Scientist: The target is a DUF4304 domain-containing protein: MPLNGLFDNFVTAVGDQLAGYGFERGEDGPVFRLFSPEGDALIIEVQISDHSSRSEKVFYINVALVLAPKWAWDRQRTGRPDSELPRHHNGMWRRRLGSSGLWGDDQWRIADDGTAAEVSDRVRRHLEAIVPQLLPLLDRAVVLDGTPDILGPGGWLLRAWLLAEQGPTRELKHLLFAERPAHTHNSVPVRTVWNYANSRAAAEVSRRRYDGDGPSRN

The starting binder is: MDFYLDRYDRKLLREAKNELYDRYPRYRDLIDDEFFRQLKRNKDDGKINVELFIVYLYDRLEKLIKRRR

Predicted structure:
Amino acid sequence: MPLNGLFDNFVTAVGDQLAGYGFERGEDGPVFRLFSPEGDALIIEVQISDHSSRSEKVFYINVALVLAPKWAWDRQRTGRPDSELPRHHNGMWRRRLGSSGLWGDDQWRIADDGTAAEVSDRVRRHLEAIVPQLLPLLDRAVVLDGTPDILGPGGWLLRAWLLAEQGPTRELKHLLFAERPAHTHNSVPVRTVWNYANSRAAAEVSRRRYDGDGPSRN
Amino acid sequence: MDFYLDRYDRKLLREAKNELYDRYPRYRDLIDDEFFRQLKRNKDDGKINVELFIVYLYDRLEKLIKRRR
Repeated sequence: MPLNGLFDNFVTAVGDQLAGYGFERGEDGPVFRLFSPEGDALIIEVQISDHSSRSEKVFYINVALVLAPKWAWDRQRTGRPDSELPRHHNGMWRRRLGSSGLWGDDQWRIADDGTAAEVSDRVRRHLEAIVPQLLPLLDRAVVLDGTPDILGPGGWLLRAWLLAEQGPTRELKHLLFAERPAHTHNSVPVRTVWNYANSRAAAEVSRRRYDGDGPSRN
Repeated sequence: MDFYLDRYDRKLLREAKNELYDRYPRYRDLIDDEFFRQLKRNKDDGKINVELFIVYLYDRLEKLIKRRR
């Protein structure tokens, strides 16, 4: 079978497996997304490497958790349409499936029927191992009530972005400016999420003015 | 090794680097070295989630600097 056909069959097999969990394949490439009702997304994305040639496809398999508030902020900041779907690099948590271990940056390679079969089988096993561990991350209570170990040192920031949807609340302020070490309080990640929270408060005031119990002023 | 950063991302990274220089003025070489190492380890199509990258960078540098104090 031609190399592109082997790769396409591999991507189709990944998509068929992920459909069992509710993921949908995007029109924008081998990107598989599962959205929560709040718009958070688990993304699994096959990324072709520049090391590919006519004789082999070399690629990464990216795994990401995208938070709706952060994606909205990124779209607004960069002038992107509200309808644009997130990619793995928009994630607030990002990992790669490794060809030599479950997690790792080592690339996958398909060159012939044999390697296509081997890669397909190993990726299937990797996905069986990780997707059940990832699905709970789409439940905001899981992220908000604690910092799941799988999120690593960035978990507090994911929690902060979820809290920030409610504006600059006491709970968010406590997380950023009491729980976090003092030397981090003026850091870029803290300032960014705090700025987002303040923008939410401004938007909420404007929305209440239109929806509130004050139509007599018109 | 190559990655794409838009203008806003470059601004945030520059600000983060300057914040680290201000906080750890005696460790500029360590900061530069770790900054470069962490960027190199990011193998996404030249795109980075800059906020997350900075969080991991700060965490790593804090650990390295504490071991030297």

All structures and outcomes here are computed predictions, not assay measurements.

If we swap in Leu12Gln/Asp44Gly/Asp45Ser/Leu52Met, does the binder hold onto the target any differently?

Colleague: Yes, it is predicted to hold on better, and becomes the parent sequence. In the binder's third helix, Leu52 rests against target Met92, while methionine also reaches target Gly154, Leu157 and Leu158. Binder loop position 44 trades salt bridges with target Arg94 and Arg96 for a backbone hydrogen bond to target Gln47. Binder Gln12 still meets target Val188, and binder Ser45 makes only glancing contacts. The wider hydrophobic packing may help, though no edit is isolated.

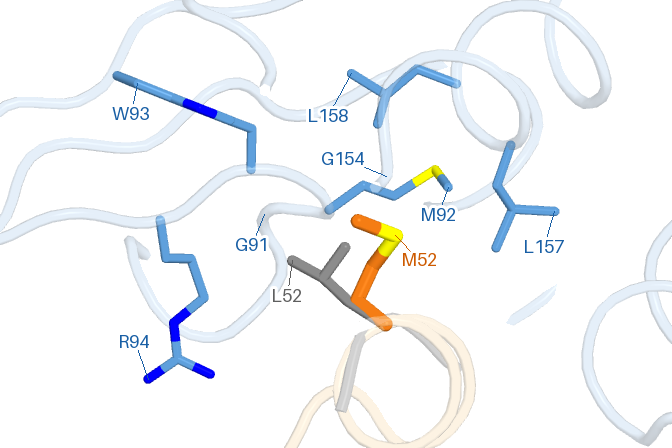
Leu52Met, with the old side chain gray, the new one orange and target residues, including Met92, Gly154, Leu157 and Leu158, blue. Here and below, any dashes link polar atoms that lie close in one sampled model; a bond that most other predictions lack is treated as absent in the text.

Scientist: Should Asp6Trp/Arg23Gln/Asn42Gln/Glu51Phe be considered a gain-of-binding variant?

Colleague: No, predicted binding falls sharply, and no reliable placement emerges. In the parent sequence, Asp6 pairs with target Arg77 and Glu51 with target Lys70. Aromatic rings cannot replace those salt bridges, which may explain the loss.

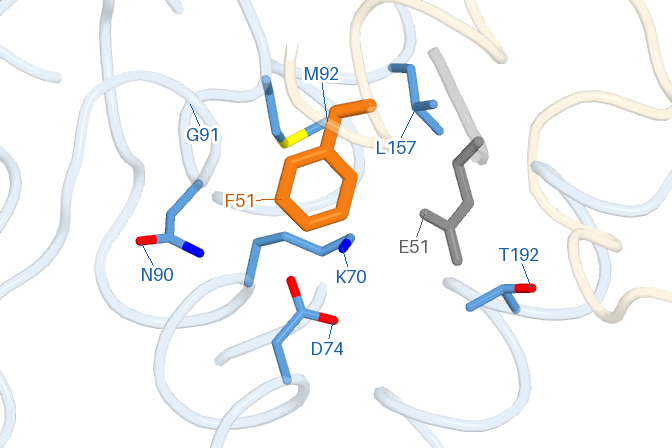
Glu51Phe laid onto the parent sequence's pose, near target Lys70, Met92 and Thr192.

Scientist: Which way does Arg23Pro/Lys47Arg/Glu51Tyr shift affinity?

Colleague: Steeply downward, by prediction, with the bound arrangement uncertain. Binder position 51 again loses the charge that pairs with target Lys70. Proline removes the arginine that hydrogen bonds to target His183, and may distort the binder's first helix.

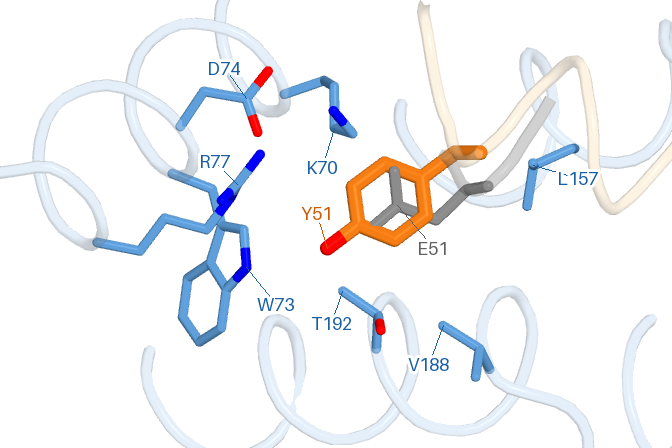
Glu51Tyr near target Lys70, Trp73 and Thr192.

Scientist: Does Lys47Met/Glu62Gln change the binder's hold?

Colleague: Yes, it is expected to lose much of its hold. In the parent sequence, Lys47 bonds through its backbone to target Arg94, and Glu62 hydrogen bonds to target His183. Both replacements could in principle keep those bonds, and without a dependable structure the cause is unclear.

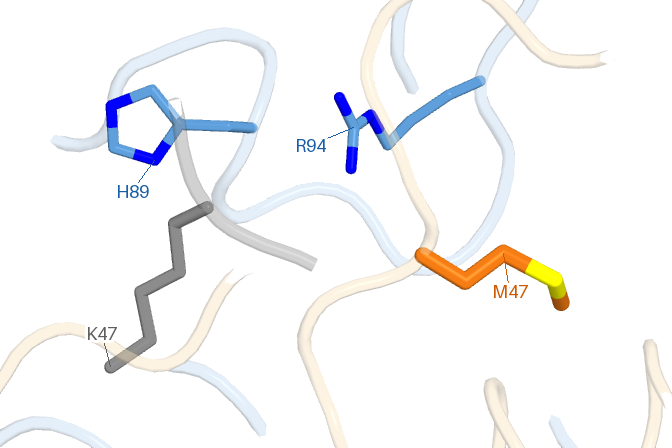
Lys47Met overlaid on the parent sequence's pose, beside target His89 and Arg94.

Scientist: Does Asn49Asp/Glu51Asp/Leu57Val count as a gain of binding?

Colleague: Yes, it gains predicted binding and becomes the parent sequence. Binder loop residue Asn49 only grazes the target, whereas aspartate forms a salt bridge with target Lys70. The shorter acid at binder position 51 gives up that lysine and hydrogen bonds to target Thr192, still touching target Pro189. The two acids seem to divide the work. Binder position 57 makes no lasting contact either way, though an indirect effect is possible.

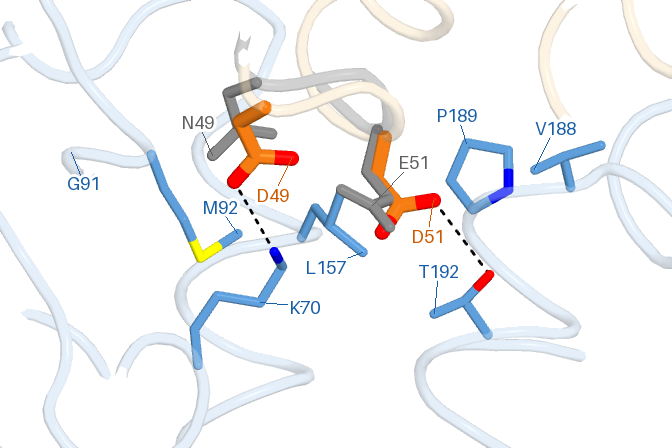
Glu51Asp and Asn49Asp with target Lys70, Pro189 and Thr192.

Scientist: Predict the direction in which Asp51Glu/Met52Gln/Tyr56Glu shifts affinity.

Colleague: Downward; modelled affinity drops. Binder Glu51 regains target Lys70 but loses the hydrogen bond to target Thr192. Binder Gln52 bonds to the backbone of target Met92 and Gly154, yet misses the two leucines that methionine reaches, so a polar amide may suit this patch less well. Binder position 56 exchanges contact with target Pro153 for a salt bridge with target Arg95.

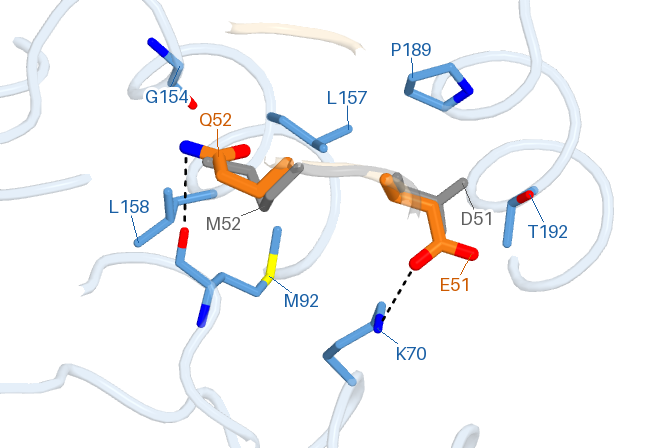
Met52Gln and Asp51Glu with target Lys70, Met92, Leu157, Leu158 and Thr192.

Scientist: With Lys47Tyr/Asp49Asn/Asp51Glu/Met52Leu, does the binder hold on any differently?

Colleague: Yes, its predicted hold is far weaker, and it shifts on the target. The tyrosine lies against target Asn62, His88 and Arg94 through Arg96. However, binder position 49 loses its salt bridge, position 51 loses its hydrogen bond, and position 52 keeps only target Gly154. The new aromatic contacts apparently cannot compensate.

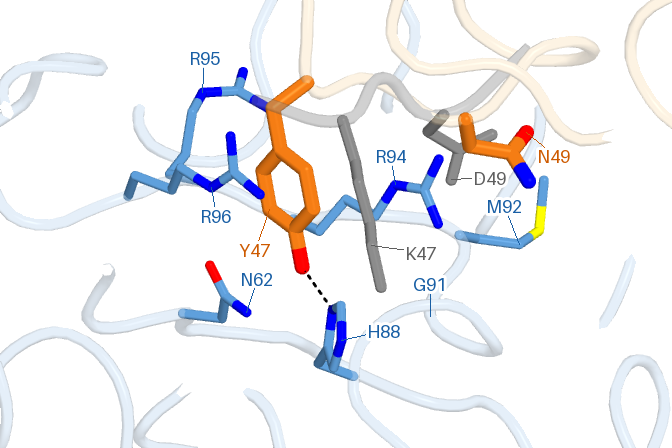
Lys47Tyr and Asp49Asn near target His88, Met92 and Arg94, with the old binder laid onto the new pose.

Scientist: Is Glu19Asp/Asp49Leu/Ile54Val/Val55Leu a gain-of-binding variant?

Colleague: No, computed binding is much weaker, and the binder cannot be placed reliably. Leucine at binder position 49 cannot form the salt bridge with target Lys70, and a shorter acid at 19 may miss target Arg191. Binder Ile54 and Val55 together cover target Trp156, Val188 and Pro189, where even modest changes of shape could spoil the fit.

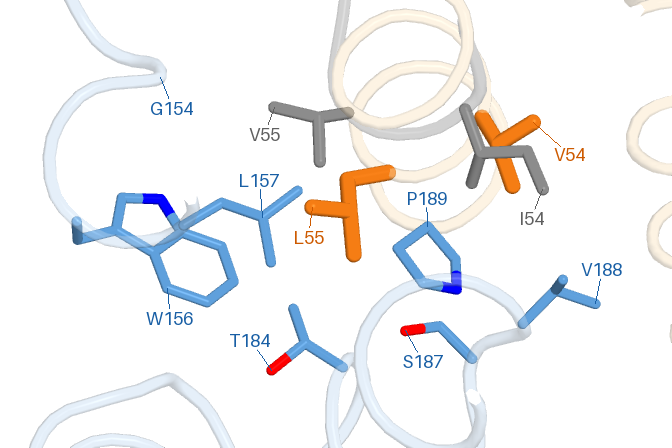
Val55Leu and Ile54Val with target Trp156, Val188 and Pro189.

Scientist: Where does Asp6Leu/Gly44Lys take affinity?

Colleague: Far downward in the prediction, leaving no trustworthy pose. Leucine removes the acid facing target Arg77. Lysine replaces the glycine whose backbone bonds to target Gln47, possibly restricting the loop while adding positive charge near an arginine-rich surface.

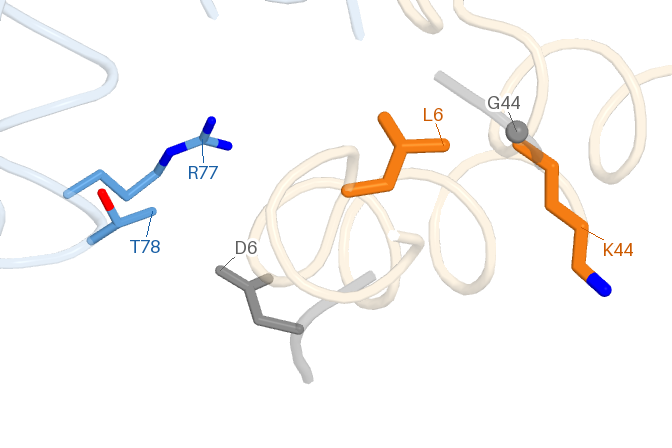
Gly44Lys and Asp6Leu, with target Arg77 and Thr78.

Scientist: If we swap in Asp6Glu/Glu19Ala, does the hold change?

Colleague: Yes, the modelled hold weakens greatly, and the placement is uncertain. Alanine cannot keep the first helix's salt bridge from position 19 to target Arg191. Binder position 6 stays acidic, but its longer reach might suit target Arg77 less well.

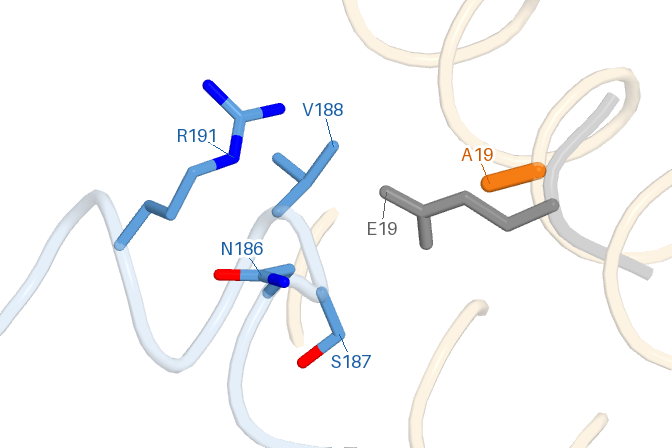
Glu19Ala with target Ser187, Val188 and Arg191.

Scientist: Should Lys47Gly/Tyr56Glu be considered a gain of binding?

Colleague: Yes, the predicted gain is large, and this becomes the parent sequence. Binder Lys47 touches target His89 but sits near the like charge of target Arg80. Glycine removes that charge and makes a backbone hydrogen bond to target Arg94. Binder Glu56 leaves target Pro153 to pair with target Arg95. Both edits plausibly suit this positive surface, but Tyr56Glu also appears in an earlier losing trial, so its salt bridge guarantees nothing.

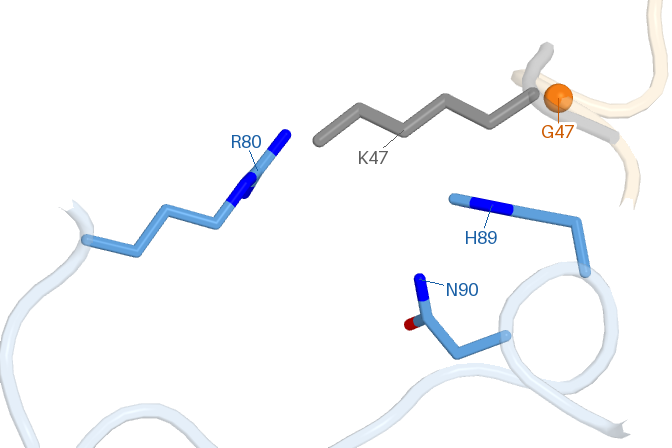
Lys47Gly with target Arg80, His89 and Asn90.

Scientist: In which direction does Glu15Asp/Arg23Met/Arg41Lys move affinity?

Colleague: Downward; expected affinity drops a long way. Shortening binder Glu15 loses its salt bridge with target Arg191. Binder Arg41, in the second helix, pairs with target Asp105 and bonds through its backbone to target Arg96, whereas lysine merely brushes that aspartate. Binder Met23 gains contact with target His183. Keeping the charge seems insufficient when reach and shape change.

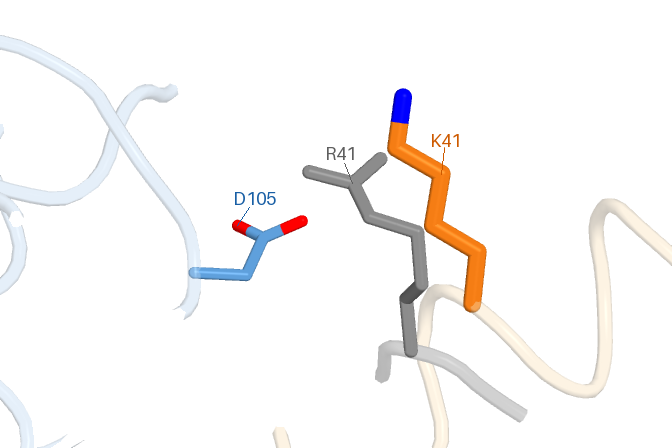
Arg41Lys beside target Asp105.

Scientist: Does the binder hold on differently with Arg41Lys/Gly47Ala/Asp49Thr?

Colleague: Yes, far more weakly by prediction, with no settled pose. Threonine lacks the charge to pair with target Lys70, lysine may again fall short of target Asp105, and alanine could restrict a loop shape that glycine allows. Their effects cannot be separated.

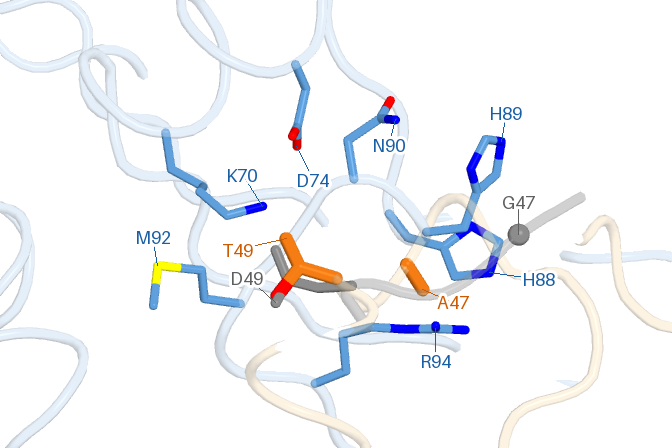
Asp49Thr and Gly47Ala placed on the parent sequence's pose, near target Lys70, Met92 and Arg94.

Scientist: Would Asn42Leu/Ser45Asp/Gly47Lys/Asp51Glu qualify as a gain-of-binding variant?

Colleague: No, it is predicted to lose binding. Binder positions 42 and 47 both lose hydrogen bonds to target Arg94, and the lysine sits near positive target Arg77, although its backbone bonds to target His89. Binder Glu51 again trades the bond to target Thr192 for target Lys70, while binder position 45 stays peripheral. Lost bonds and repulsion may both contribute.

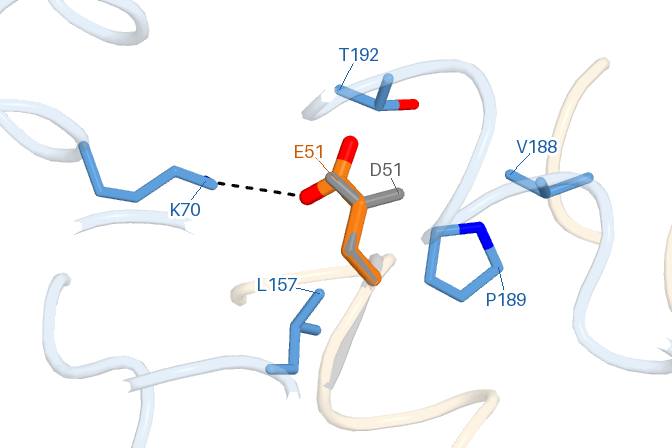
Asp51Glu with target Lys70, Pro189 and Thr192.

Scientist: Predict how Gly46Asn/Ile48Trp shifts affinity.

Colleague: Downward; computed affinity falls heavily. The asparagine settles against target His89, while tryptophan, like isoleucine, hardly engages the target. Binder Arg41 and Asn42 lose their hydrogen bonds to target Arg96 and Arg94, suggesting that extra bulk in the loop disturbs its neighbours.

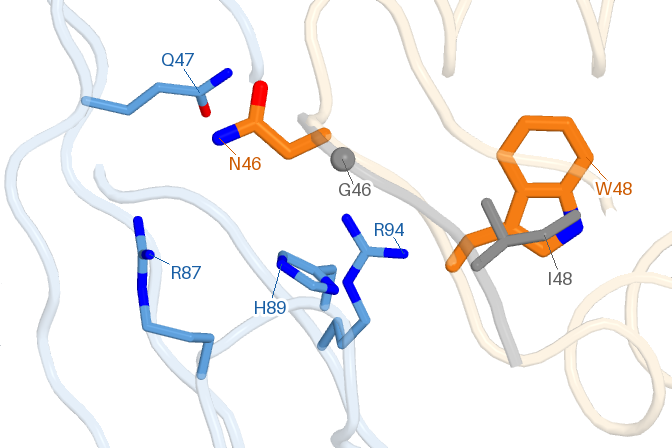
Gly46Asn and Ile48Trp with target Gln47, His89 and Arg94.

Scientist: Does swapping in Tyr8Glu/Ser45Gln alter the hold?

Colleague: Yes, the binder loses much of its predicted hold and sits differently. Its position 8 goes from packing against target Arg77 to forming a salt bridge with it, while its Gln45 only skims target Arg95 and Asp105. The tyrosine's broad face may matter more than another charge pair, but the rearrangement obscures the cause.

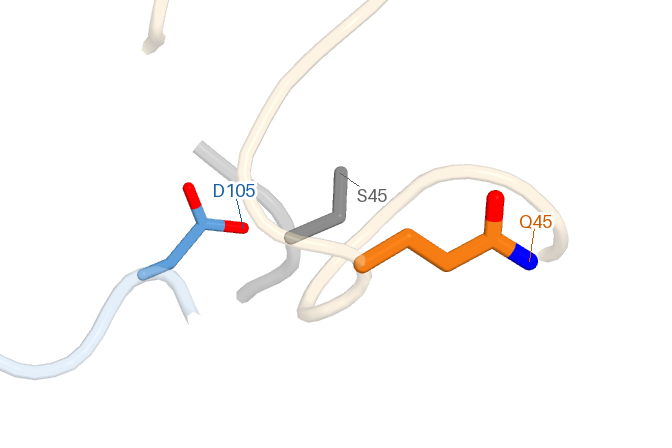
Ser45Gln near target Asp105, with the old binder superimposed on the new pose.

Scientist: Does Asp6Gly/Glu15Lys/Glu19Met/Ser45Asp gain binding?

Colleague: No, a large loss is predicted, with no reliable structure. Three binder acids disappear: those contacting target Arg77, Arg191 and Ser187, respectively. The new lysine may also repel target Arg191.

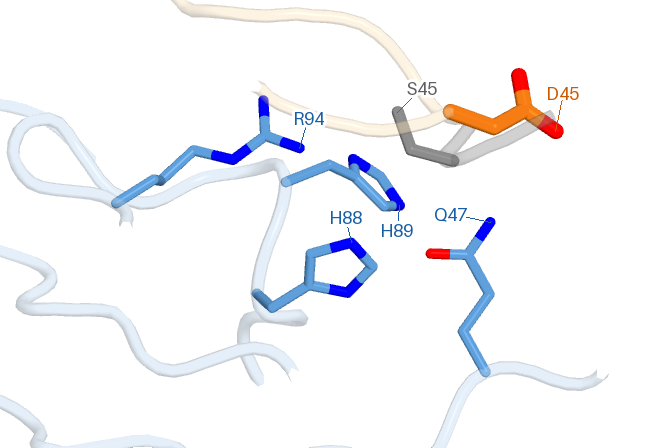
Ser45Asp laid onto the parent sequence's pose, near target Gln47, His88, His89 and Arg94.

Scientist: Which way does affinity go with Asp6Lys/Gln12Ile/Tyr58Phe?

Colleague: Sharply downward, as modelled, and the placement is doubtful. Lysine reverses the charge facing target Arg77, a plausible cost. Binder Gln12 touches target Val188 and binder Tyr58 lightly meets the surface around target His185, so those edits could contribute too.

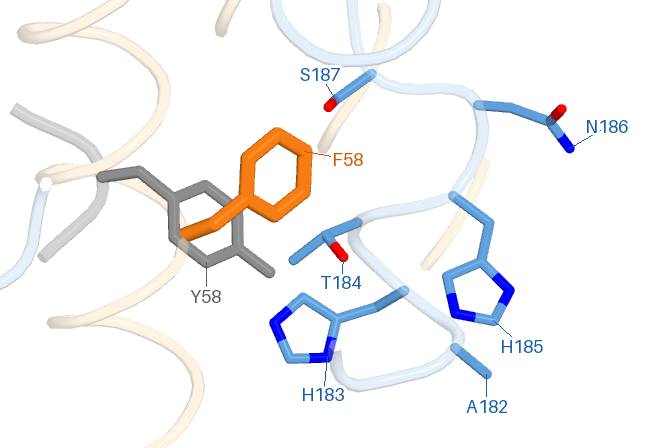
Tyr58Phe with target Ala182, His185 and Asn186.

Scientist: Which design comes out best overall?

Colleague: The one carrying Leu12Gln/Asp44Gly/Asp45Ser/Lys47Gly/Asn49Asp/Glu51Asp/Leu52Met/Tyr56Glu/Leu57Val, predicted to bind far better than the start: MDFYLDRYDRKQLREAKNELYDRYPRYRDLIDDEFFRQLKRNKGSGGIDVDMFIVEVYDRLEKLIKRRR

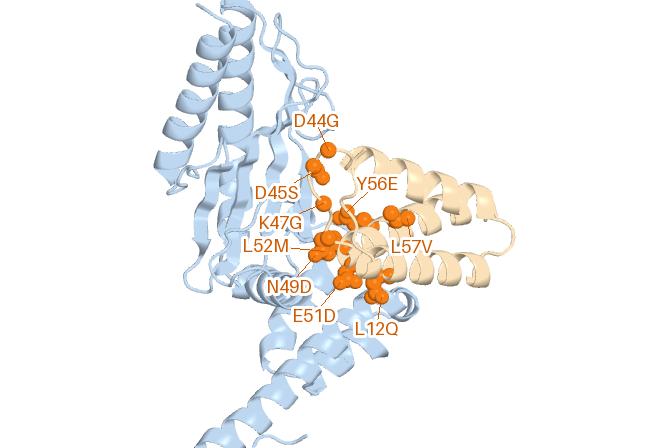
The final complex, with the target pale blue, the binder pale orange and side chains that differ from the start as orange spheres.

Scientist: What does this target want from a binder?

Colleague: The predictions favor well-placed acids around a hydrophobic centre, though grouped edits leave each preference an inference. Binder Asp6 and Asp9 pair with target Arg77, which binder Tyr8 also covers. Binder Glu15, Asp49 and Glu56 meet target Arg191, Lys70 and Arg95, respectively, while binder Glu19 and the short Asp51 hydrogen bond to target Ser187 and Thr192.

In the centre, they favor a flexible, nonpolar methionine at binder position 52 against target Met92, Leu157 and Leu158, with binder Ile54 and Val55 around target Pro189. They also favor binder Arg41 facing target Asp105, binder Asn42 facing target Arg94, and glycines at binder loop positions 44, 46 and 47. They disfavor bulk or positive charge in that loop, aromatic rings at binder position 51, and removal of the paired acids. Even edits that preserve charge deserve caution, because reach appears to matter too.